The surface that this nanobody covers on its target, a DUF5331 domain-containing protein from Aphanothecaceae, is a mostly helical patch of aromatic and aliphatic side chains, with some glutamates among them. All structures here are computed, and every statement about binding comes from a prediction, not a measurement.

Target: MMTFEQIKATLSDKWLNYYQVNRCWIKPLMDSRNLWKPIPNNGGKRPCADIILGAITALEPELAYWIPPFCEIEPNQDKFVKVLGLDFDPETELNNREEEKAKNPQFNSSDTDELESIRKQLQTG

Starting nanobody: QLQLVESGGGLVQAGGSMRLSCAASRNIEAYFMGWHRQAPGKQRELVAKIFLEATEYADSVKGRFTISRDNTKNTVYLQMNSLKVEDTAVYYCAAEASGAEEDYWGQGTQVTVSS

Structure prediction before any mutation:
């Protein structure tokens, strides 16, 4: 069983890979429903906590052990997003990834291929 | 069999500060960790509670006490500032497993605040 710190260390890449594939619908939904969450100190904006937590719990089911006890003490879901290390603008982080790829073309994330396979399966169903 | 050992208690003048430590015998990440206190003739009361970065405090200590944890050392801390005579008590470290019925308690450490 993974520790919380081990789980947490995997989440930003999983979330970014999911967002990269799904931003075509996430961005219009956040725009039309006015659900963007601003990040302080000119940090940009991110999707509302429900989108992030829904995605990440499907990608990492072991989070189910940690969410209920946290929420018992702290009901504000945005604080849990911070604890997970996901309180950042995903567009900014995707741009940083593209700049790093330009500097080091052999850098690749293995999670992107798995998410594309899942997306193709959903399109055929 | 989680074992908890408190340290850092003693005598302190009112207005002073003190830091309590609670060393655990194994990883505490999945536990509600907390500090309780019992003054003479009174019931034991919750002082502060922590799970991950979520914290909760008794009203009587808010703004003066801070609970924190260091998972690499399996240790929970209680920083007590602006101490008052009414803070005099035996302070106990406690652990409660999420989803389990078992509570674990330390032996307690005496904190005495003199005027």

Numbering runs sequentially along each chain, following no antibody scheme. At the start, the nanobody's CDR2 lies against target Phe4, Trp66, Pro69, Phe70, Ile73 and Val83. CDR1 shares part of this patch and reaches target Glu5 and Glu72, while CDR3 meets Pro69. All edits are to the nanobody.

What happens with E56M and E96R together? Glu56 in CDR2 only grazes target Ile73, and Glu96 in CDR3 has no lasting contact.

Result: Predicted binding is stronger, and this design becomes the current lead. Met56 rests against Ile73, and Arg96 just reaches target Glu72. A nonpolar chain beside isoleucine and a positive charge near glutamate both plausibly help, but their shares cannot be separated.

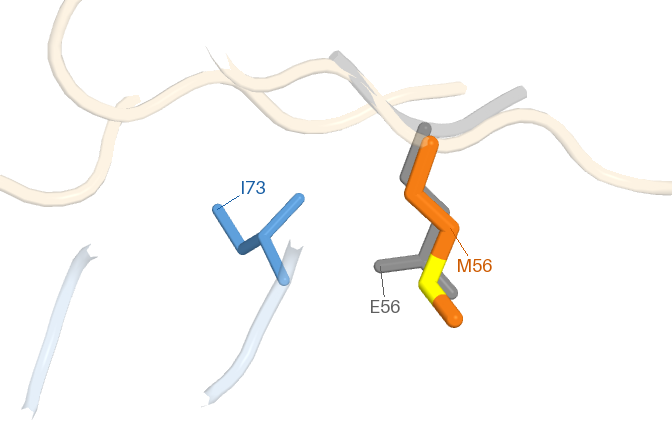
E56M beside target Ile73, with the old side chain in gray, the new one in orange and target residues in blue. Only one of the repeated predictions is pictured each time, with dashes for its possible hydrogen bonds; the text counts only contacts that most of the models share.

What about F32L with A97P? Phe32 in CDR1 touches target Pro69, Glu72 and Ile73, while Ala97 in CDR3 has no consistent partner.

Result: The modelled interface improves, and both edits join the current lead. Leu32 keeps Pro69 and Ile73 but leaves Glu72, which forms a salt bridge with nanobody Lys49. Nanobody Glu29 loses its hold on target Phe4. The smaller leucine may make room for the bridge, and Pro97, still off the target, may stiffen its loop.

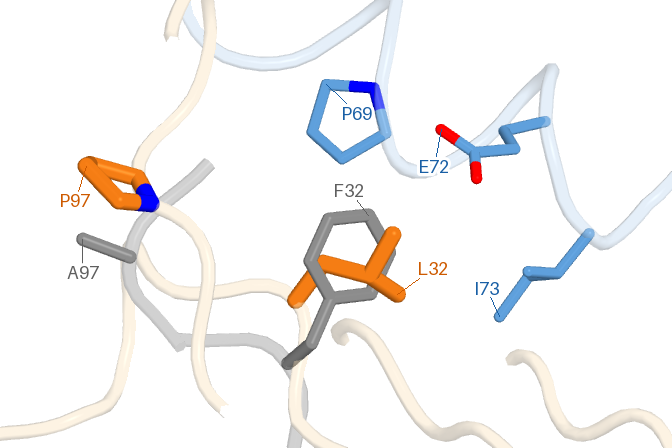
F32L and A97P with target Pro69, Glu72 and Ile73.

How do M56K and D103N fare? Met56 lies against target Ile73, and Asp103 in CDR3 makes no regular contact.

Result: Predicted affinity is essentially unchanged, so the current lead stays. Lys56 only brushes Ile73 and Asn103 gains no partner, suggesting that close packing at position 56 is not essential.

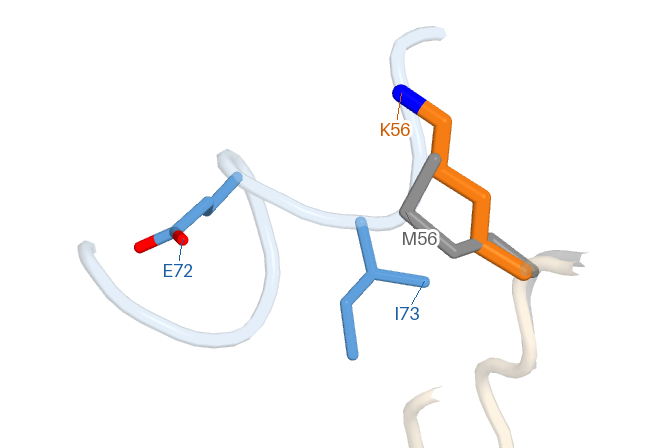
M56K near target Glu72 and Ile73.

What follows from F51I and A54L, both in CDR2? Phe51 sits against target Trp66, Pro69 and Phe70, and Ala54 against Phe70 and Ile73.

Result: Predicted binding is weaker. Ile51 adds target Ile73 and Leu54 adds Phe80 and Val83, while nanobody Leu32 loses Ile73. Touching more residues need not mean fitting better, and these branched chains may disturb the packing around them.

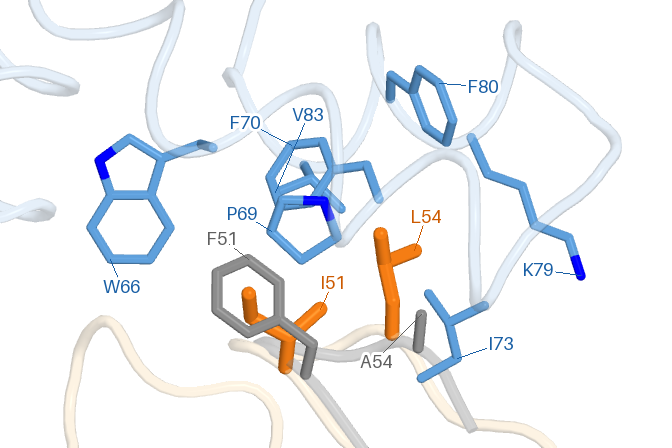
F51I and A54L among target Trp66, Pro69, Phe70, Ile73, Phe80 and Val83.

And F51W alone? It enlarges the ring that meets target Trp66, Pro69 and Phe70.

Result: Predicted affinity decreases sharply. The nanobody can no longer be placed reliably, so there are no new contacts to read. The indole is probably too bulky for this site.

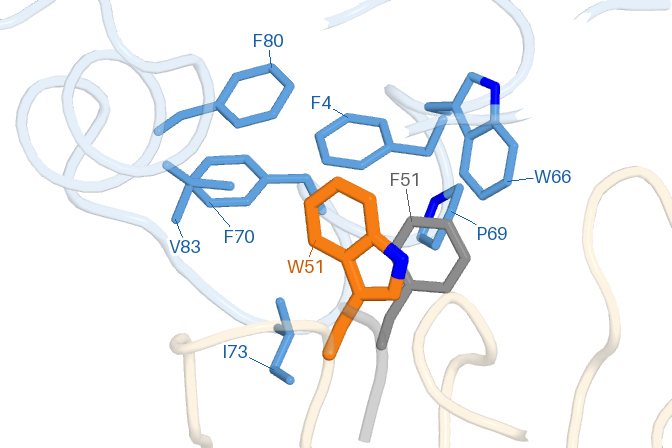
F51W with target residues including Trp66, Pro69 and Phe70.

What do A54G and M56K do together? Ala54 contacts target Phe70 and Ile73, and Met56 also meets Ile73.

Result: The modelled interface deteriorates. Lys56 still contacts Ile73, but Gly54 hardly reaches either partner, and nanobody Leu32 loses Ile73. Since M56K is tolerated alongside D103N, the likelier cause is glycine, which removes a methyl group and loosens the backbone.

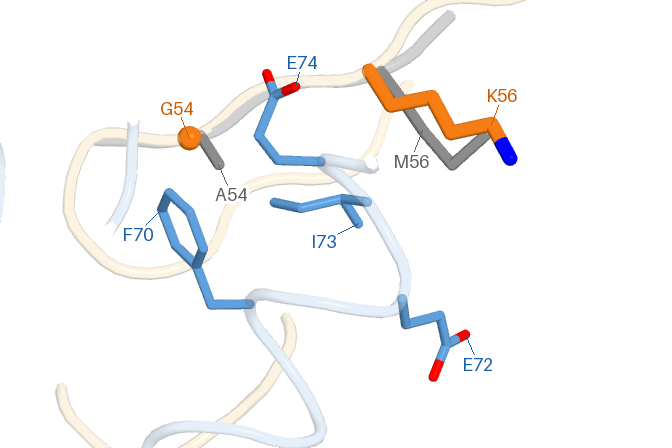
A54G and M56K with target Phe70, Glu72, Ile73 and Glu74.

Where does F51M with S98F take us? Phe51 touches target Trp66, Pro69 and Phe70. In the current lead, Ser98 of CDR3 lies against target Tyr65 and Pro69 and hydrogen-bonds to the Tyr65 backbone.

Result: The pair is predicted to diminish binding. Met51 keeps the same partners, and nanobody Leu52 gains target Val83. Phe98 gives up the hydrogen bond and Pro69, spreading over target Met1, Glu62, Tyr65 and Trp66. Its rigid ring may fit poorly, though this design cannot apportion the loss.

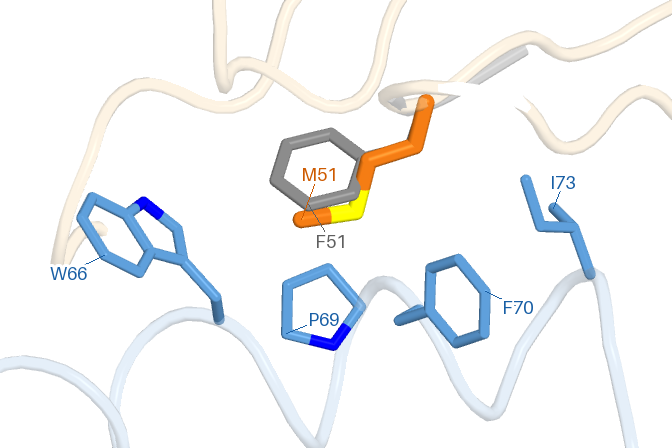
F51M against target Trp66, Pro69, Phe70 and Ile73.

What should we expect of K49M with M56N? Both original CDR2 residues touch target Ile73, and Lys49 also pairs with Glu72.

Result: Predicted affinity decreases. Met49 and Asn56 both reach Ile73, but the salt bridge from position 49 is gone. That loss is a likely cause, although polar asparagine may also suit Ile73 less well.

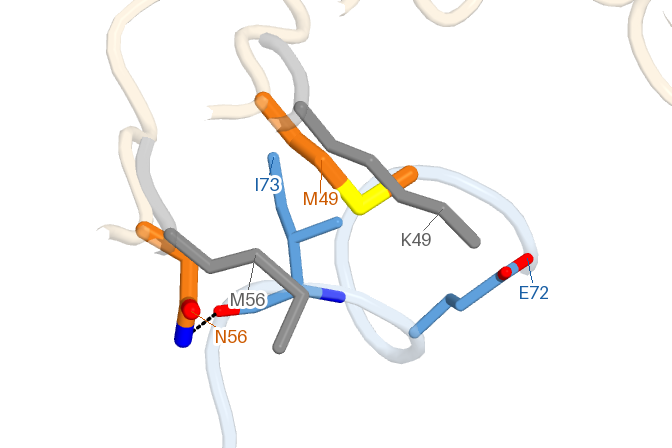
K49M and M56N beside target Glu72 and Ile73.

What does L52G do? Leu52 in CDR2 contacts the rings of target Phe4, Trp66 and Phe70.

Result: Predicted binding is far weaker, and no dependable model of the complex emerges. Leucine presumably fills the space among these aromatics, which glycine has no side chain to do.

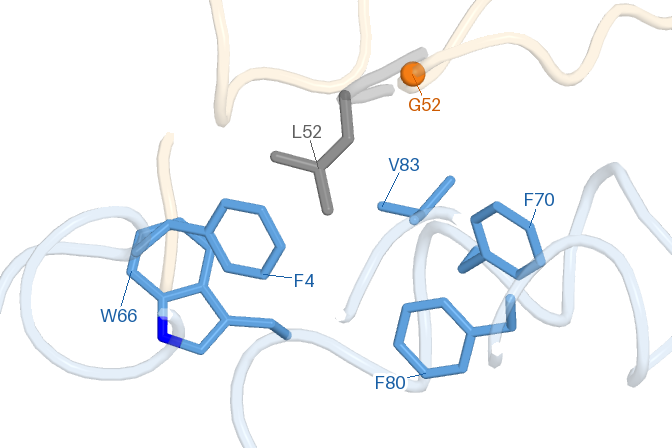
L52G with target Phe4, Trp66, Phe70, Phe80 and Val83.

How does F51M behave when paired with T55I? Phe51 lies on target Trp66, Pro69 and Phe70, while Thr55 in CDR2 skims Ile73.

Result: Predicted binding holds about level, and neither edit is kept. Met51 retains the ring's partners, and Ile55 remains marginal. Elsewhere, nanobody Ala30 and Leu52 gain target Phe4 and Val83 respectively, and nanobody Ser98 hydrogen-bonds to target Trp66. Flexible methionine seems an adequate substitute, which casts suspicion on S98F in the earlier pairing.

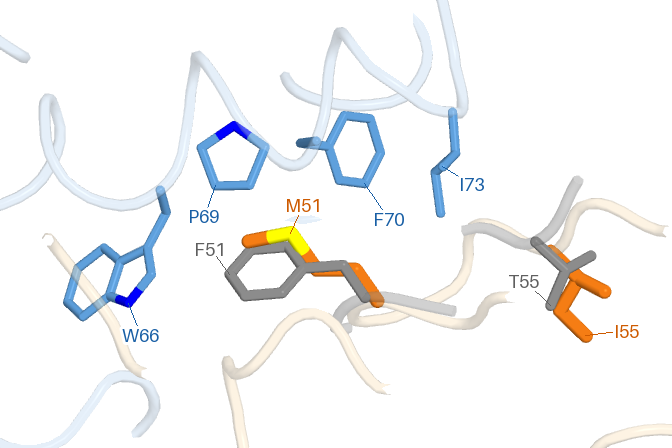
F51M and T55I with target Trp66, Pro69, Phe70 and Ile73.

What is the effect of L32V? Leu32 spans target Pro69 and Ile73.

Result: The edit is predicted to diminish binding. Val32 keeps only Pro69, apparently being too short to reach Ile73.

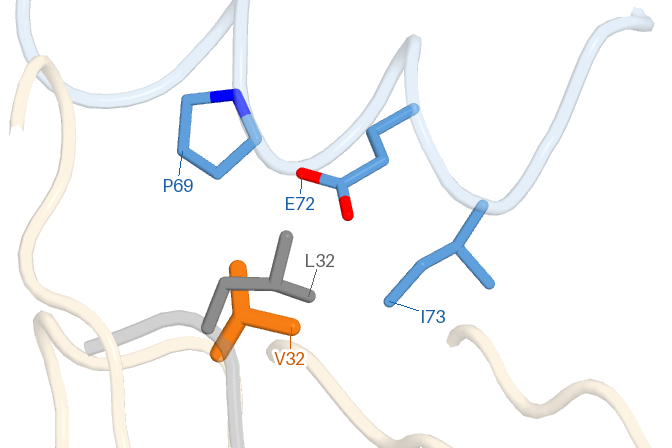
L32V beside target Pro69, Glu72 and Ile73.

What if A54G comes with S98L? Ala54 meets target Phe70 and Ile73, while Ser98 touches Tyr65 and Pro69 and bonds to the Tyr65 backbone.

Result: Predicted affinity stays much the same, and the current lead stands. Leu98 trades the hydrogen bond and Pro69 for packing against target Tyr65 and Trp66, and nanobody Glu29 regains target Phe4. Gly54's contacts become faint, and nanobody Leu32 loses Ile73. Either both edits matter little here or their effects cancel.

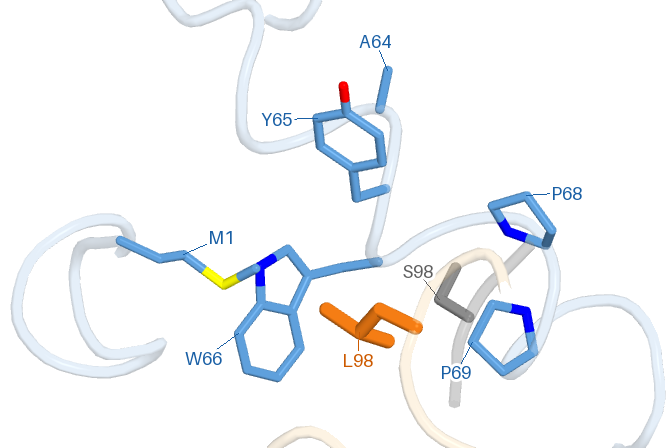
S98L with target residues including Tyr65, Trp66 and Pro69.

How about L32F with R96H? Leu32 contacts target Pro69 and Ile73, and in the current lead Arg96 forms a salt bridge with target Glu72.

Result: The modelled interface deteriorates. Phe32 adds Glu72 and nanobody Glu29 recovers its packing and backbone hydrogen bond with target Phe4, but His96 has no stable contact. Histidine is shorter than arginine and mostly uncharged, so the lost bridge is a plausible cause, though Phe32 may contribute.

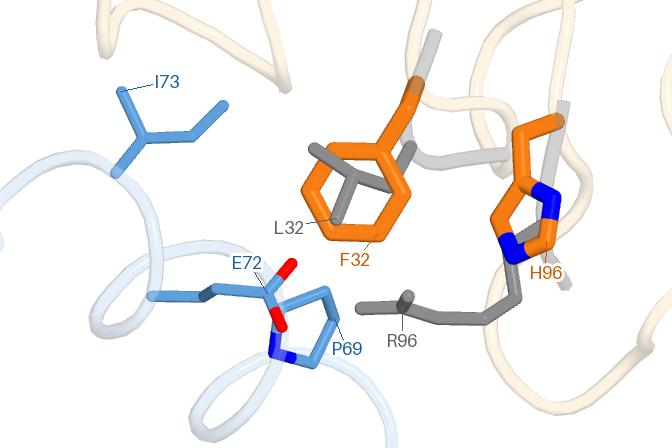
L32F and R96H with target Pro69, Glu72 and Ile73.

What does S98L do by itself? It replaces the serine that touches target Tyr65 and Pro69 and bonds to the Tyr65 backbone.

Result: This edit is predicted to boost binding, and it enters the current lead. Leu98 lies against target Tyr65 and Trp66, where burying nonpolar surface probably outweighs the lost hydrogen bond. By comparison, A54G appears to cancel this gain when the two come together.

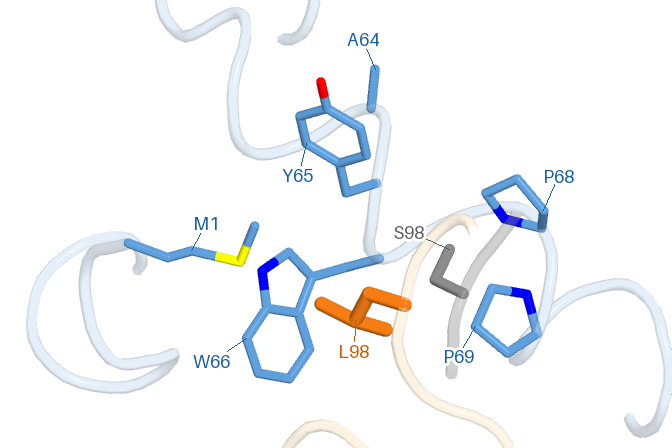
S98L near target Met1, Tyr65, Trp66 and Pro69.

What comes of E29D with L32F, both in CDR1? In the current lead, Glu29 touches target Phe4 and Trp66, close to the like charge of Glu5. Leu32 meets target Pro69 and Ile73.

Result: Predicted affinity decreases steeply. The shorter Asp29 keeps only Trp66, and Phe32 reaches target Glu72, whose bridge to nanobody Lys49 disappears. Nanobody Leu98 also shifts from Trp66 to Pro69. The ring may crowd the charge pair while aspartate gives up packing, but neither edit is tested alone.

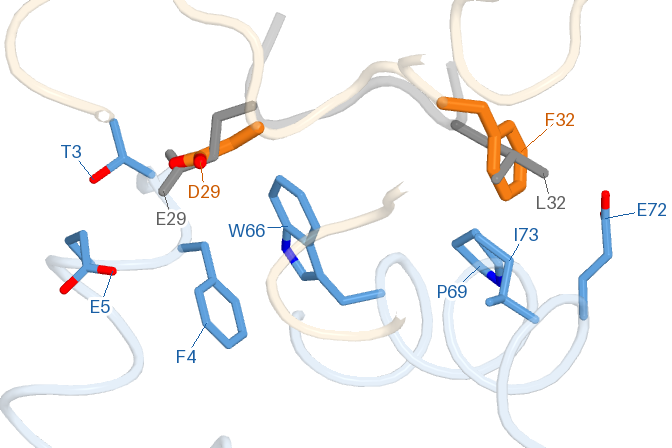
E29D and L32F with target Phe4, Glu5, Trp66, Pro69, Glu72 and Ile73.

What does F51Y change? It adds a hydroxyl to the ring lying against target Trp66, Pro69 and Phe70.

Result: Predicted binding is weaker. Tyr51 keeps those partners and hydrogen-bonds to the Trp66 backbone, but nanobody Leu52 loses Phe70. Accommodating a polar group in this hydrophobic patch may cost more than the bond returns.

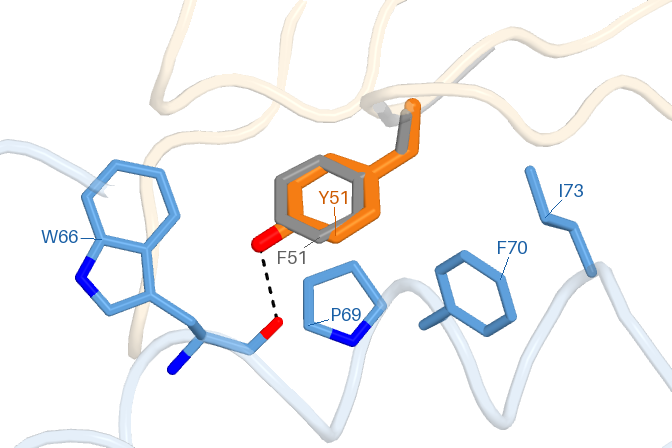
F51Y against target Trp66, Pro69, Phe70 and Ile73.

The best design of the series carries F32L, E56M, E96R, A97P and S98L. Its predicted binding is far stronger than that of the starting nanobody, although confidence in the modelled interface is moderate.

Final nanobody: QLQLVESGGGLVQAGGSMRLSCAASRNIEAYLMGWHRQAPGKQRELVAKIFLEATMYADSVKGRFTISRDNTKNTVYLQMNSLKVEDTAVYYCAARPLGAEEDYWGQGTQVTVSS

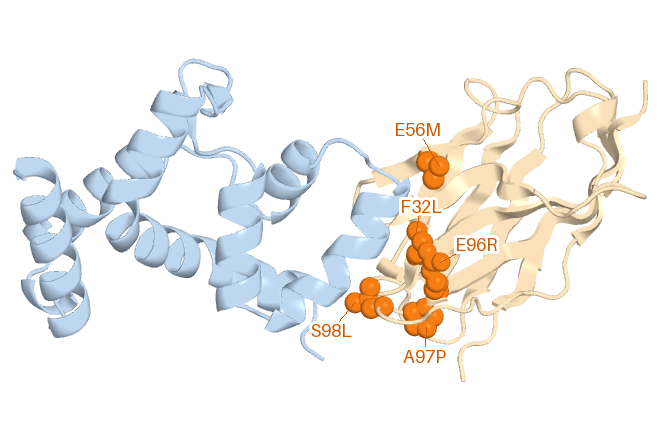
The whole final complex, with the target in pale blue, the nanobody in pale orange and side chains that differ from the start as orange spheres.

What, then, does this target want from a binder? The predictions favor a closely fitted hydrophobic centre, with nanobody Phe51, Leu52 and Ala54 covering target Phe4, Trp66, Pro69, Phe70 and Ile73. Methionine appears tolerable at 51. Around this centre they favor medium-sized nonpolar chains: Leu32 across target Pro69 and Ile73, Leu98 against target Tyr65 and Trp66 and, less strictly, Met56 on target Ile73. They also favor long, positively charged side chains at 49 and 96 to pair with target Glu72.

The predictions argue against tryptophan or tyrosine at 51, glycine at 52 or 54, and valine at 32. Less certainly, since the evidence comes from paired edits, they disfavor phenylalanine at 32 or 98, aspartate at 29, Ile51 combined with Leu54, and the removal of either positive charge.